Fitting a nanobody to a cold-shock domain protein

A phenylalanine sits on a loop near the start of the target, a protein containing a cold-shock domain (CSD). All three binding loops of the starting nanobody, CDR1, CDR2 and CDR3, gather around this one residue. Every structure and outcome described here comes from computation, and none has been measured.

Target sequence: KYESISFRSERAAEGPTCKGVVKSFCRQKGHGFIHQEDGKKEDIFVHISDIEGEWVPKEGDHVTFKTVTIPPRNEKLQAVHVVITHLKPGVLHERWDSPVPTSPEKYAD

Starting nanobody: ELQLVESGGGLVQAGGSLTVSCAASGRIPSNLVMGWSRQAPGKERELVAGINSFGRTAYADSVKGRFTISRDNAKNTLYLQMNSLKPEDTAMYYCAAPTDGYGRRLSLDKIDYWGQGTQVTVSG

A model of the two together, with the target as the first chain:
């Protein structure tokens, strides 16, 4: 038998699905940043709890996501419902159920 | 080694409130996910609420809006504030922690550390 509860954001995400490329991600810090496509210059924050799927994101992975505002001020956006659509070739990817590395990752962040 | 000790259980009337606590001691891992489970007589254990090391909280549907989980990192203490209690909330409440929390979910089959439990009884 299997039961779990998820820490993903519960706030409703609205608007079109956005595309981006992972800039950085760190399991120990619990967050990362995504280079947005479509001419947007600002990187967007993603919390570890909002990444879906079985793979830990690596720099260069292509993702889709929705956005929500960050409480309490609601002045900045963060990515939610983040899904890796394309794993960068030539990069050794980890599954979430693998142990967190004790040494620095090859491509830090 | 991580040790968990629950306290604060008791008898309350339906509609009442109660807060249970879980003191953590020993070697406390960074990035620790912690939570509460409960087991009523004759029923299977179920997850109630969780909190990750980044402050995200999650709740079972049956307690959303009524229960609030929190953690005081300075005291290494986990809390579950229970409001609007119902007779069906009667159960032994267990503090729980997995060995390898990753901040995305708390899974019943991944919990390696349990406290002794504290009884909450809600009379109708």
């Amino acid at each position: 038998k299997y039961e779990s509860i998820s820490f993903r954001s519960e706030r409703a995400a609205e608007g079109p699905t956005c595309k981006g490329v992972v800039k950085s991600f760190c399991r120990q810090k619990g967050h990362g940043f995504i280079h947005q496509e479509d001419g947007k210059k600002e990187d967007i924050f993603v919390h570890i709890s909002d990444i879906e799927g079985e793979w830990v994101p690596k720099e260069g992975d292509h993702v889709t996501f929705k956005t929500v505002t960050i409480p309490p001020r609601n002045e900045k956006l963060q990515a939610v419902h983040v899904v890796i659509t394309h794993l960068k070739p030539g990069v050794l990817h980890e599954r979430w159920d693998s142990p967190v590395p004790t040494s620095p990752e090859k491509y830090a962040d | 080694e991580l040790q968990l000790v629950e306290s604060g259980g008791g008898l309350v009337q339906a509609g009442g409130s109660l807060t249970v606590s879980c003191a953590a001691s020993g070697r406390i891992p960074s990035n620790l996910v912690m939570g509460w489970s409960r087991q009523a007589p004759g029923k299977e254990r179920e997850l109630v609420a969780g909190i990750n090391s980044f402050g995200r909280t999650a709740y079972a549907d049956s307690v959303k809006g009524r229960f609030t989980i929190s953690r005081d990192n300075a005291k290494n203490t986990l809390y579950l504030q229970m409001n609007s209690l119902k007779p069906e909330d009667t159960a032994m409440y267990y503090c729980a922690a997995p060995t390898d929390g990753y901040g995305r979910r708390l899974s019943l089959d991944k919990i390696d550390y349990w406290g002794q439990g504290t009884q909450v009884t809600v009379s109708g």

Residues are numbered sequentially along each chain, without an antibody numbering scheme, which makes that phenylalanine target F7. Each variant carries substitutions in the nanobody and is compared with its parent, the best design up to that point.

I51V in CDR2 and Y102V in CDR3 together leave predicted binding about the same. Either side chain at 51 only grazes target F7. Binder Y102 rests against target R27 and V100 and hydrogen-bonds to the backbone of S98, whereas valine just brushes target W96. The tyrosine's contacts therefore seem dispensable, though the parent stays.

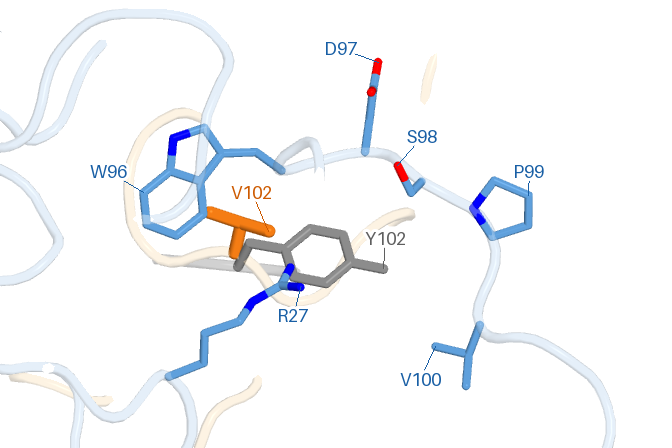
Y102V near target R27, W96 and V100, with the old side chain gray, the new one orange and target residues blue. The close-ups each come from a single predicted structure, whose polar contacts are dashed; the text follows the consensus of the predictions, so the two can differ.

A58Y, in CDR2, is predicted to impair binding. The alanine's methyl group nestles against target I5 and F7, and with tyrosine the nanobody cannot be placed reliably. The ring is probably too large for the space.

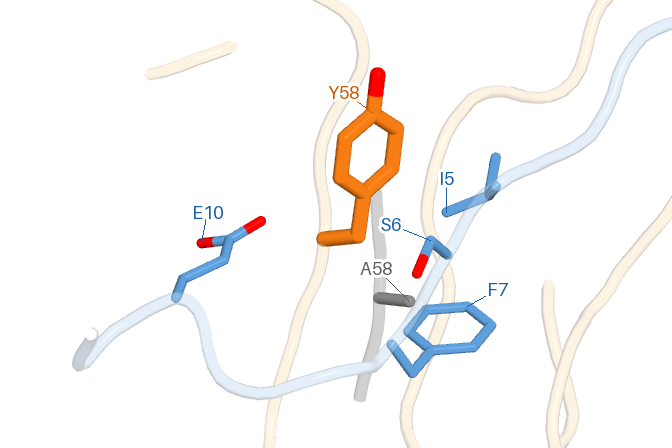
A58Y beside target I5 and F7.

With S107Y in CDR3, predicted binding is essentially unchanged. The serine skims target E3 and S4, while the tyrosine lies against S4. Binder R105 gains contact with target I5 and S6, but binder Y102 loses target V100. These shifts may cancel, and the substitution is not kept.

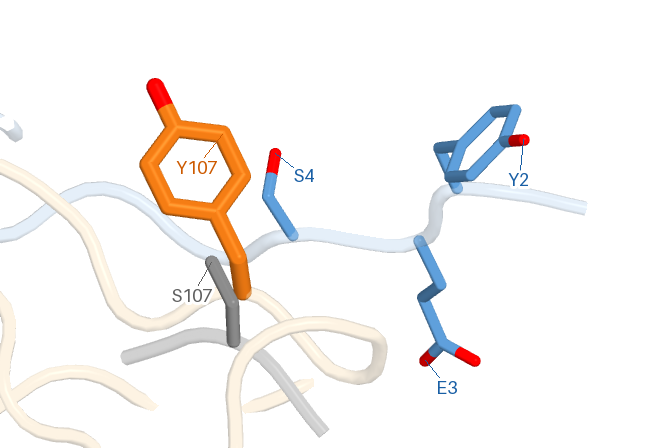
S107Y beside target Y2, E3 and S4.

Pairing A58E with the CDR3 substitution D109I is predicted to impair binding. In the parent, A58 touches target I5 and F7, and binder D109 touches target Y2. The variant gives no dependable model of the complex. A charge beside two hydrophobic residues could be costly, but either substitution may be responsible.

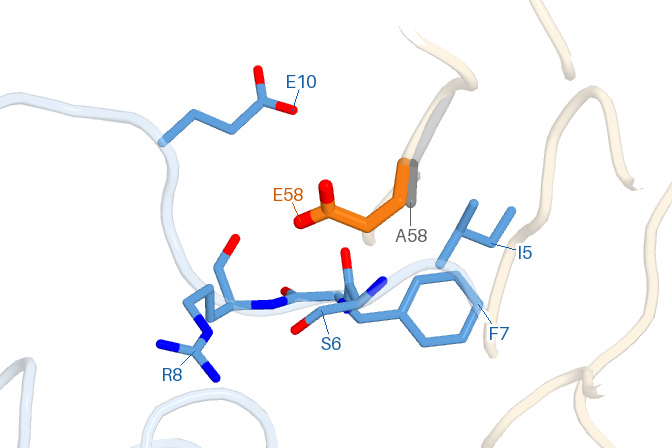
A58E overlaid on the parent's pose, near target I5, F7 and E10.

Y102F with L106H, both in CDR3, is also expected to impair binding. Binder L106 pairs its backbone with target I5 and lays its side chain over I5 and F7. Polar histidine may suit that surface poorly, while phenylalanine at 102 lacks tyrosine's hydrogen-bonding hydroxyl. The variant's placement is uncertain, and the two effects cannot be separated.

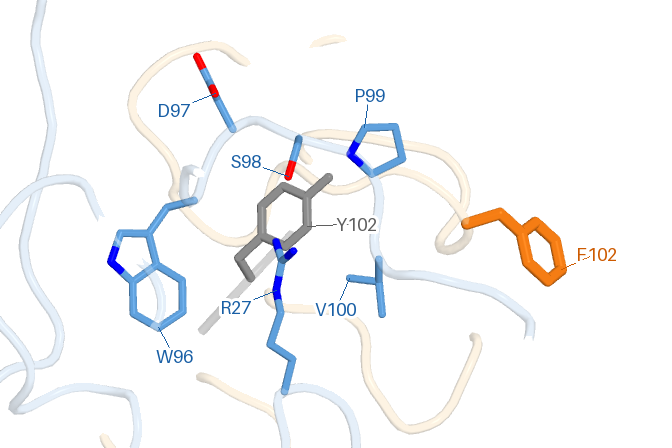
Y102F overlaid on the parent's pose, near target R27, S98 and V100.

Y102D is predicted to improve binding, and this variant becomes the parent. Aspartate trades the tyrosine's contacts with target R27, S98 and V100 for contact with W96, and binder R104 now leans on target S49. A short polar side chain may let this part of CDR3 settle more comfortably.

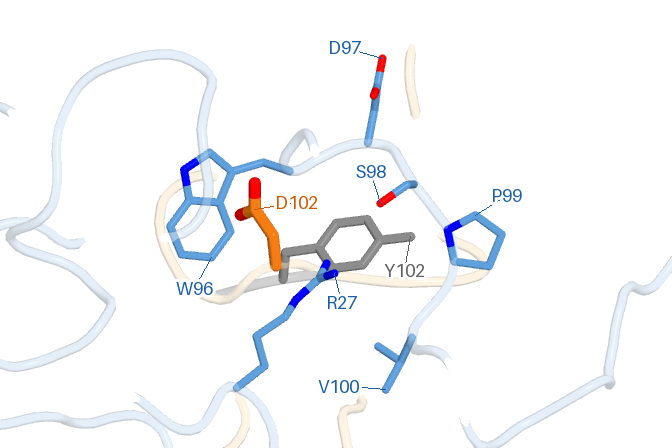
Y102D among target R27, W96, S98 and V100.

A58V is predicted to impair binding. Valine still meets target I5 and F7, but binder L106 loses its packing against I5. Even modest added bulk appears to crowd a neighbor, which fits the earlier results with tyrosine and glutamate.

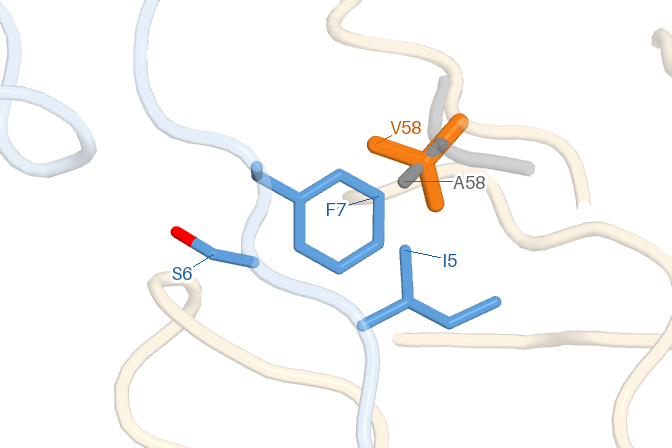
A58V next to target I5, S6 and F7.

For D102L, the prediction is impaired binding. Leucine only grazes target R27 and W96, where aspartate sits firmly against W96, and binder R104 loses its contact with target S49. A nearby tryptophan does not seem to make this a position for a greasy side chain.

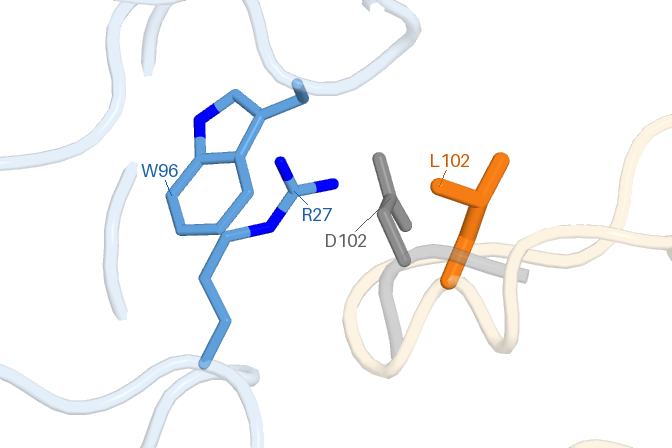
D102L with target R27 and W96.

R56I, in CDR2, is predicted to impair binding severely. The arginine forms a salt bridge with target D50, hydrogen-bonds to the backbone of F7, and lies along F7 and H47. Isoleucine keeps only the packing against F7. Binder N52 and G103 also lose their hydrogen bonds to target S49, suggesting that the arginine steadies a wider polar network.

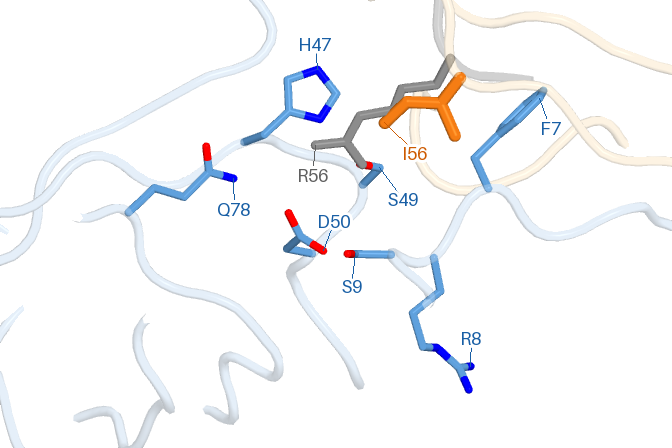
R56I among target F7, H47, S49 and D50.

F54T, in the same loop, is expected to impair binding greatly. The phenylalanine covers target K29, G30, H47 and I48, and without it no reliable binding arrangement emerges. Threonine is probably too small and polar to span that patch.

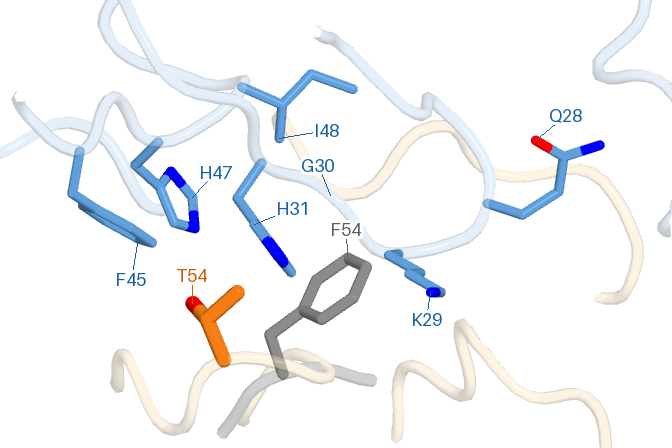
F54T facing target K29, G30, H47 and I48.

Together, R105Y and L106F in CDR3 are predicted to improve binding, and both join D102 in the new parent. The arginine barely reaches target residues S4 through F7, whereas tyrosine rests on S6. Phenylalanine preserves the leucine's backbone hydrogen bond to target I5 and its contacts with I5 and F7. Broad rings may cover this stretch more fully, although neither substitution can be credited alone.

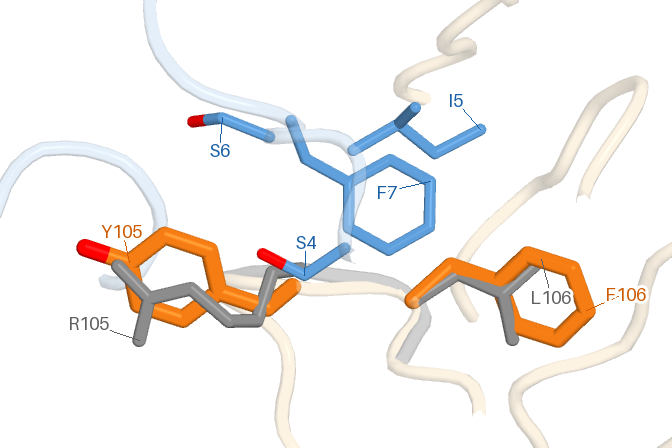
R105Y and L106F along target S4, I5, S6 and F7.

N52L, in CDR2, is predicted to impair binding sharply. Leucine resembles asparagine in size and still touches target F7, but it cannot make the hydrogen bond to target S49. Binder F54 also slips off target I48, while binder Y105 gains target S4. The polar amide seems to be what matters here.

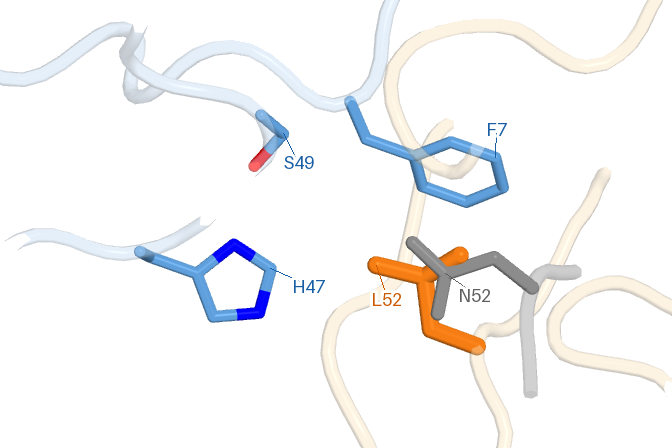
N52L near target F7, H47 and S49.

Combining N52I with Y59H, also in CDR2, is expected to impair binding. Again the contact with target F7 survives and the bond to S49 disappears, while either residue at 59 hardly touches target I5. Binder F54 moves from target K29, G30 and I48 to H31, and the backbone of binder S53 bonds to target H47. Binder E46 also approaches the like-charged target E3. Losing the asparagine may let CDR2 drift.

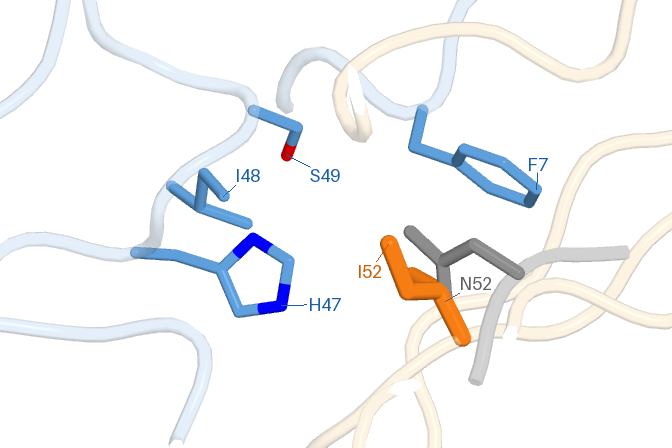
N52I near target F7, H47, I48 and S49.

The CDR3 pair D100N and K110S is predicted to impair binding. Neither original residue has a lasting contact with the target, and afterwards binder N100 merely brushes target D97. The contacts do not explain the loss.

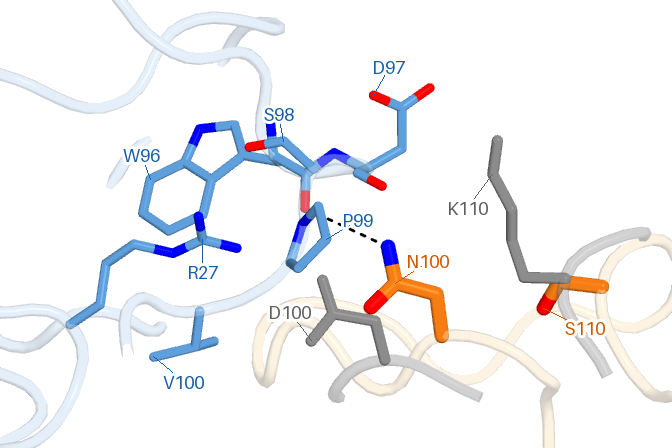
D100N and K110S, shown with target R27, W96 and D97.

G50L, in CDR2, is predicted to impair binding by a wide margin. The glycine lies just within reach of target I5 and F7, and the leucine variant has no trustworthy pose. As at position 58, there is probably little room for a bigger side chain.

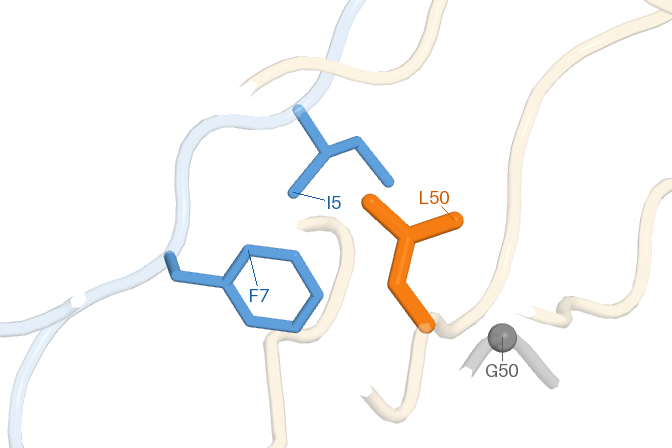
G50L beside target I5 and F7.

L32I in CDR1 with P98D in CDR3 is predicted to improve binding, and both are carried forward. Neither position holds a steady target contact before or after, and binder R104 loses its packing against target S49. An effect on loop shape is possible, but the contacts offer no explanation.

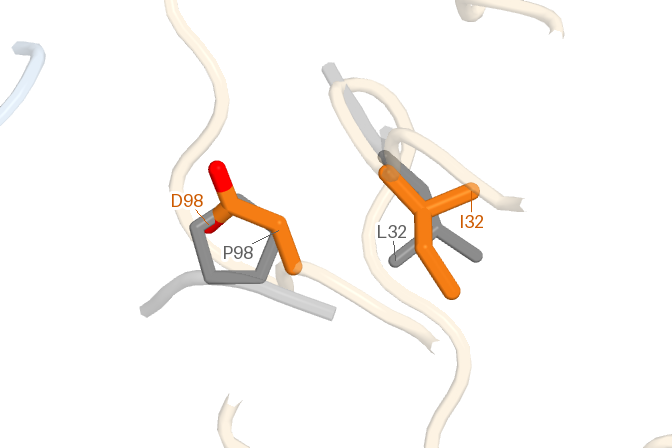
L32I and P98D, with no target residue close enough to show.

With G26E in CDR1, the prediction is impaired binding, so the parent stays. The glycine faintly touches target D109, and glutamate makes no lasting contact. Repulsion between the two acids, or the loss of glycine's flexibility, could account for this.

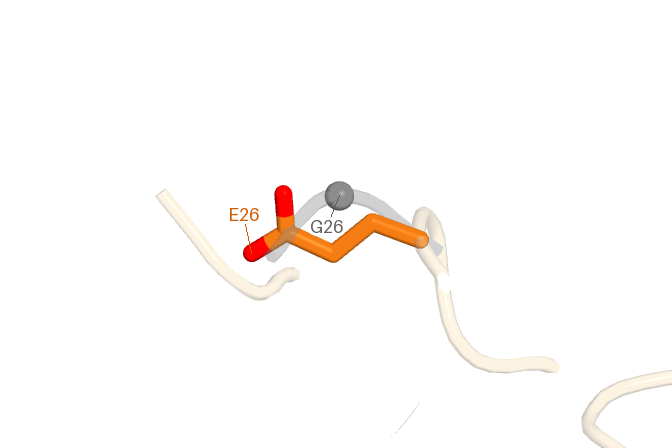
G26E, with no target residue near enough to draw.

The best design carries L32I, P98D, Y102D, R105Y and L106F. It is predicted to bind far better than the starting nanobody, with moderate confidence in the modelled interface. Its CDR1 also reaches the target's tail, where binder P29 lies against target Y107 and binder S30 hydrogen-bonds to the backbone of target E105 and K106.

Final nanobody: ELQLVESGGGLVQAGGSLTVSCAASGRIPSNIVMGWSRQAPGKERELVAGINSFGRTAYADSVKGRFTISRDNAKNTLYLQMNSLKPEDTAMYYCAADTDGDGRYFSLDKIDYWGQGTQVTVSG

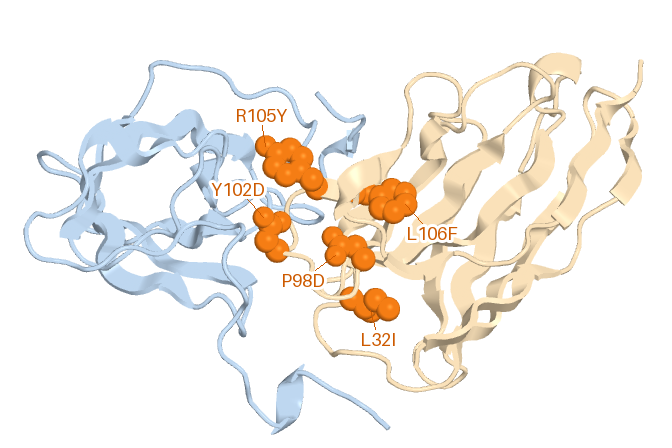
The whole final complex, with the target pale blue, the nanobody pale orange and side chains that differ from the start as orange spheres.

For this target, the predictions favor a binder that surrounds target F7 and runs its CDR3 backbone alongside target E3, I5 and F7, using binder positions 108, 106 and 104. In CDR2 they favor a broad ring at 54, an asparagine at 52 to bond with target S49, and an arginine at 56 to pair with target D50. In CDR3 they prefer aspartate at 102, against target W96, and the aromatic pair at 105 and 106. Isoleucine at 32 and aspartate at 98 are favored as a pair, for reasons that remain unclear.

The predictions argue against adding bulk at binder G50 or A58, shrinking F54, or replacing the polar groups of N52 and R56 with hydrocarbon. Keeping contact with target F7 does not appear to make up for losing the hydrogen bonds and salt bridge around it.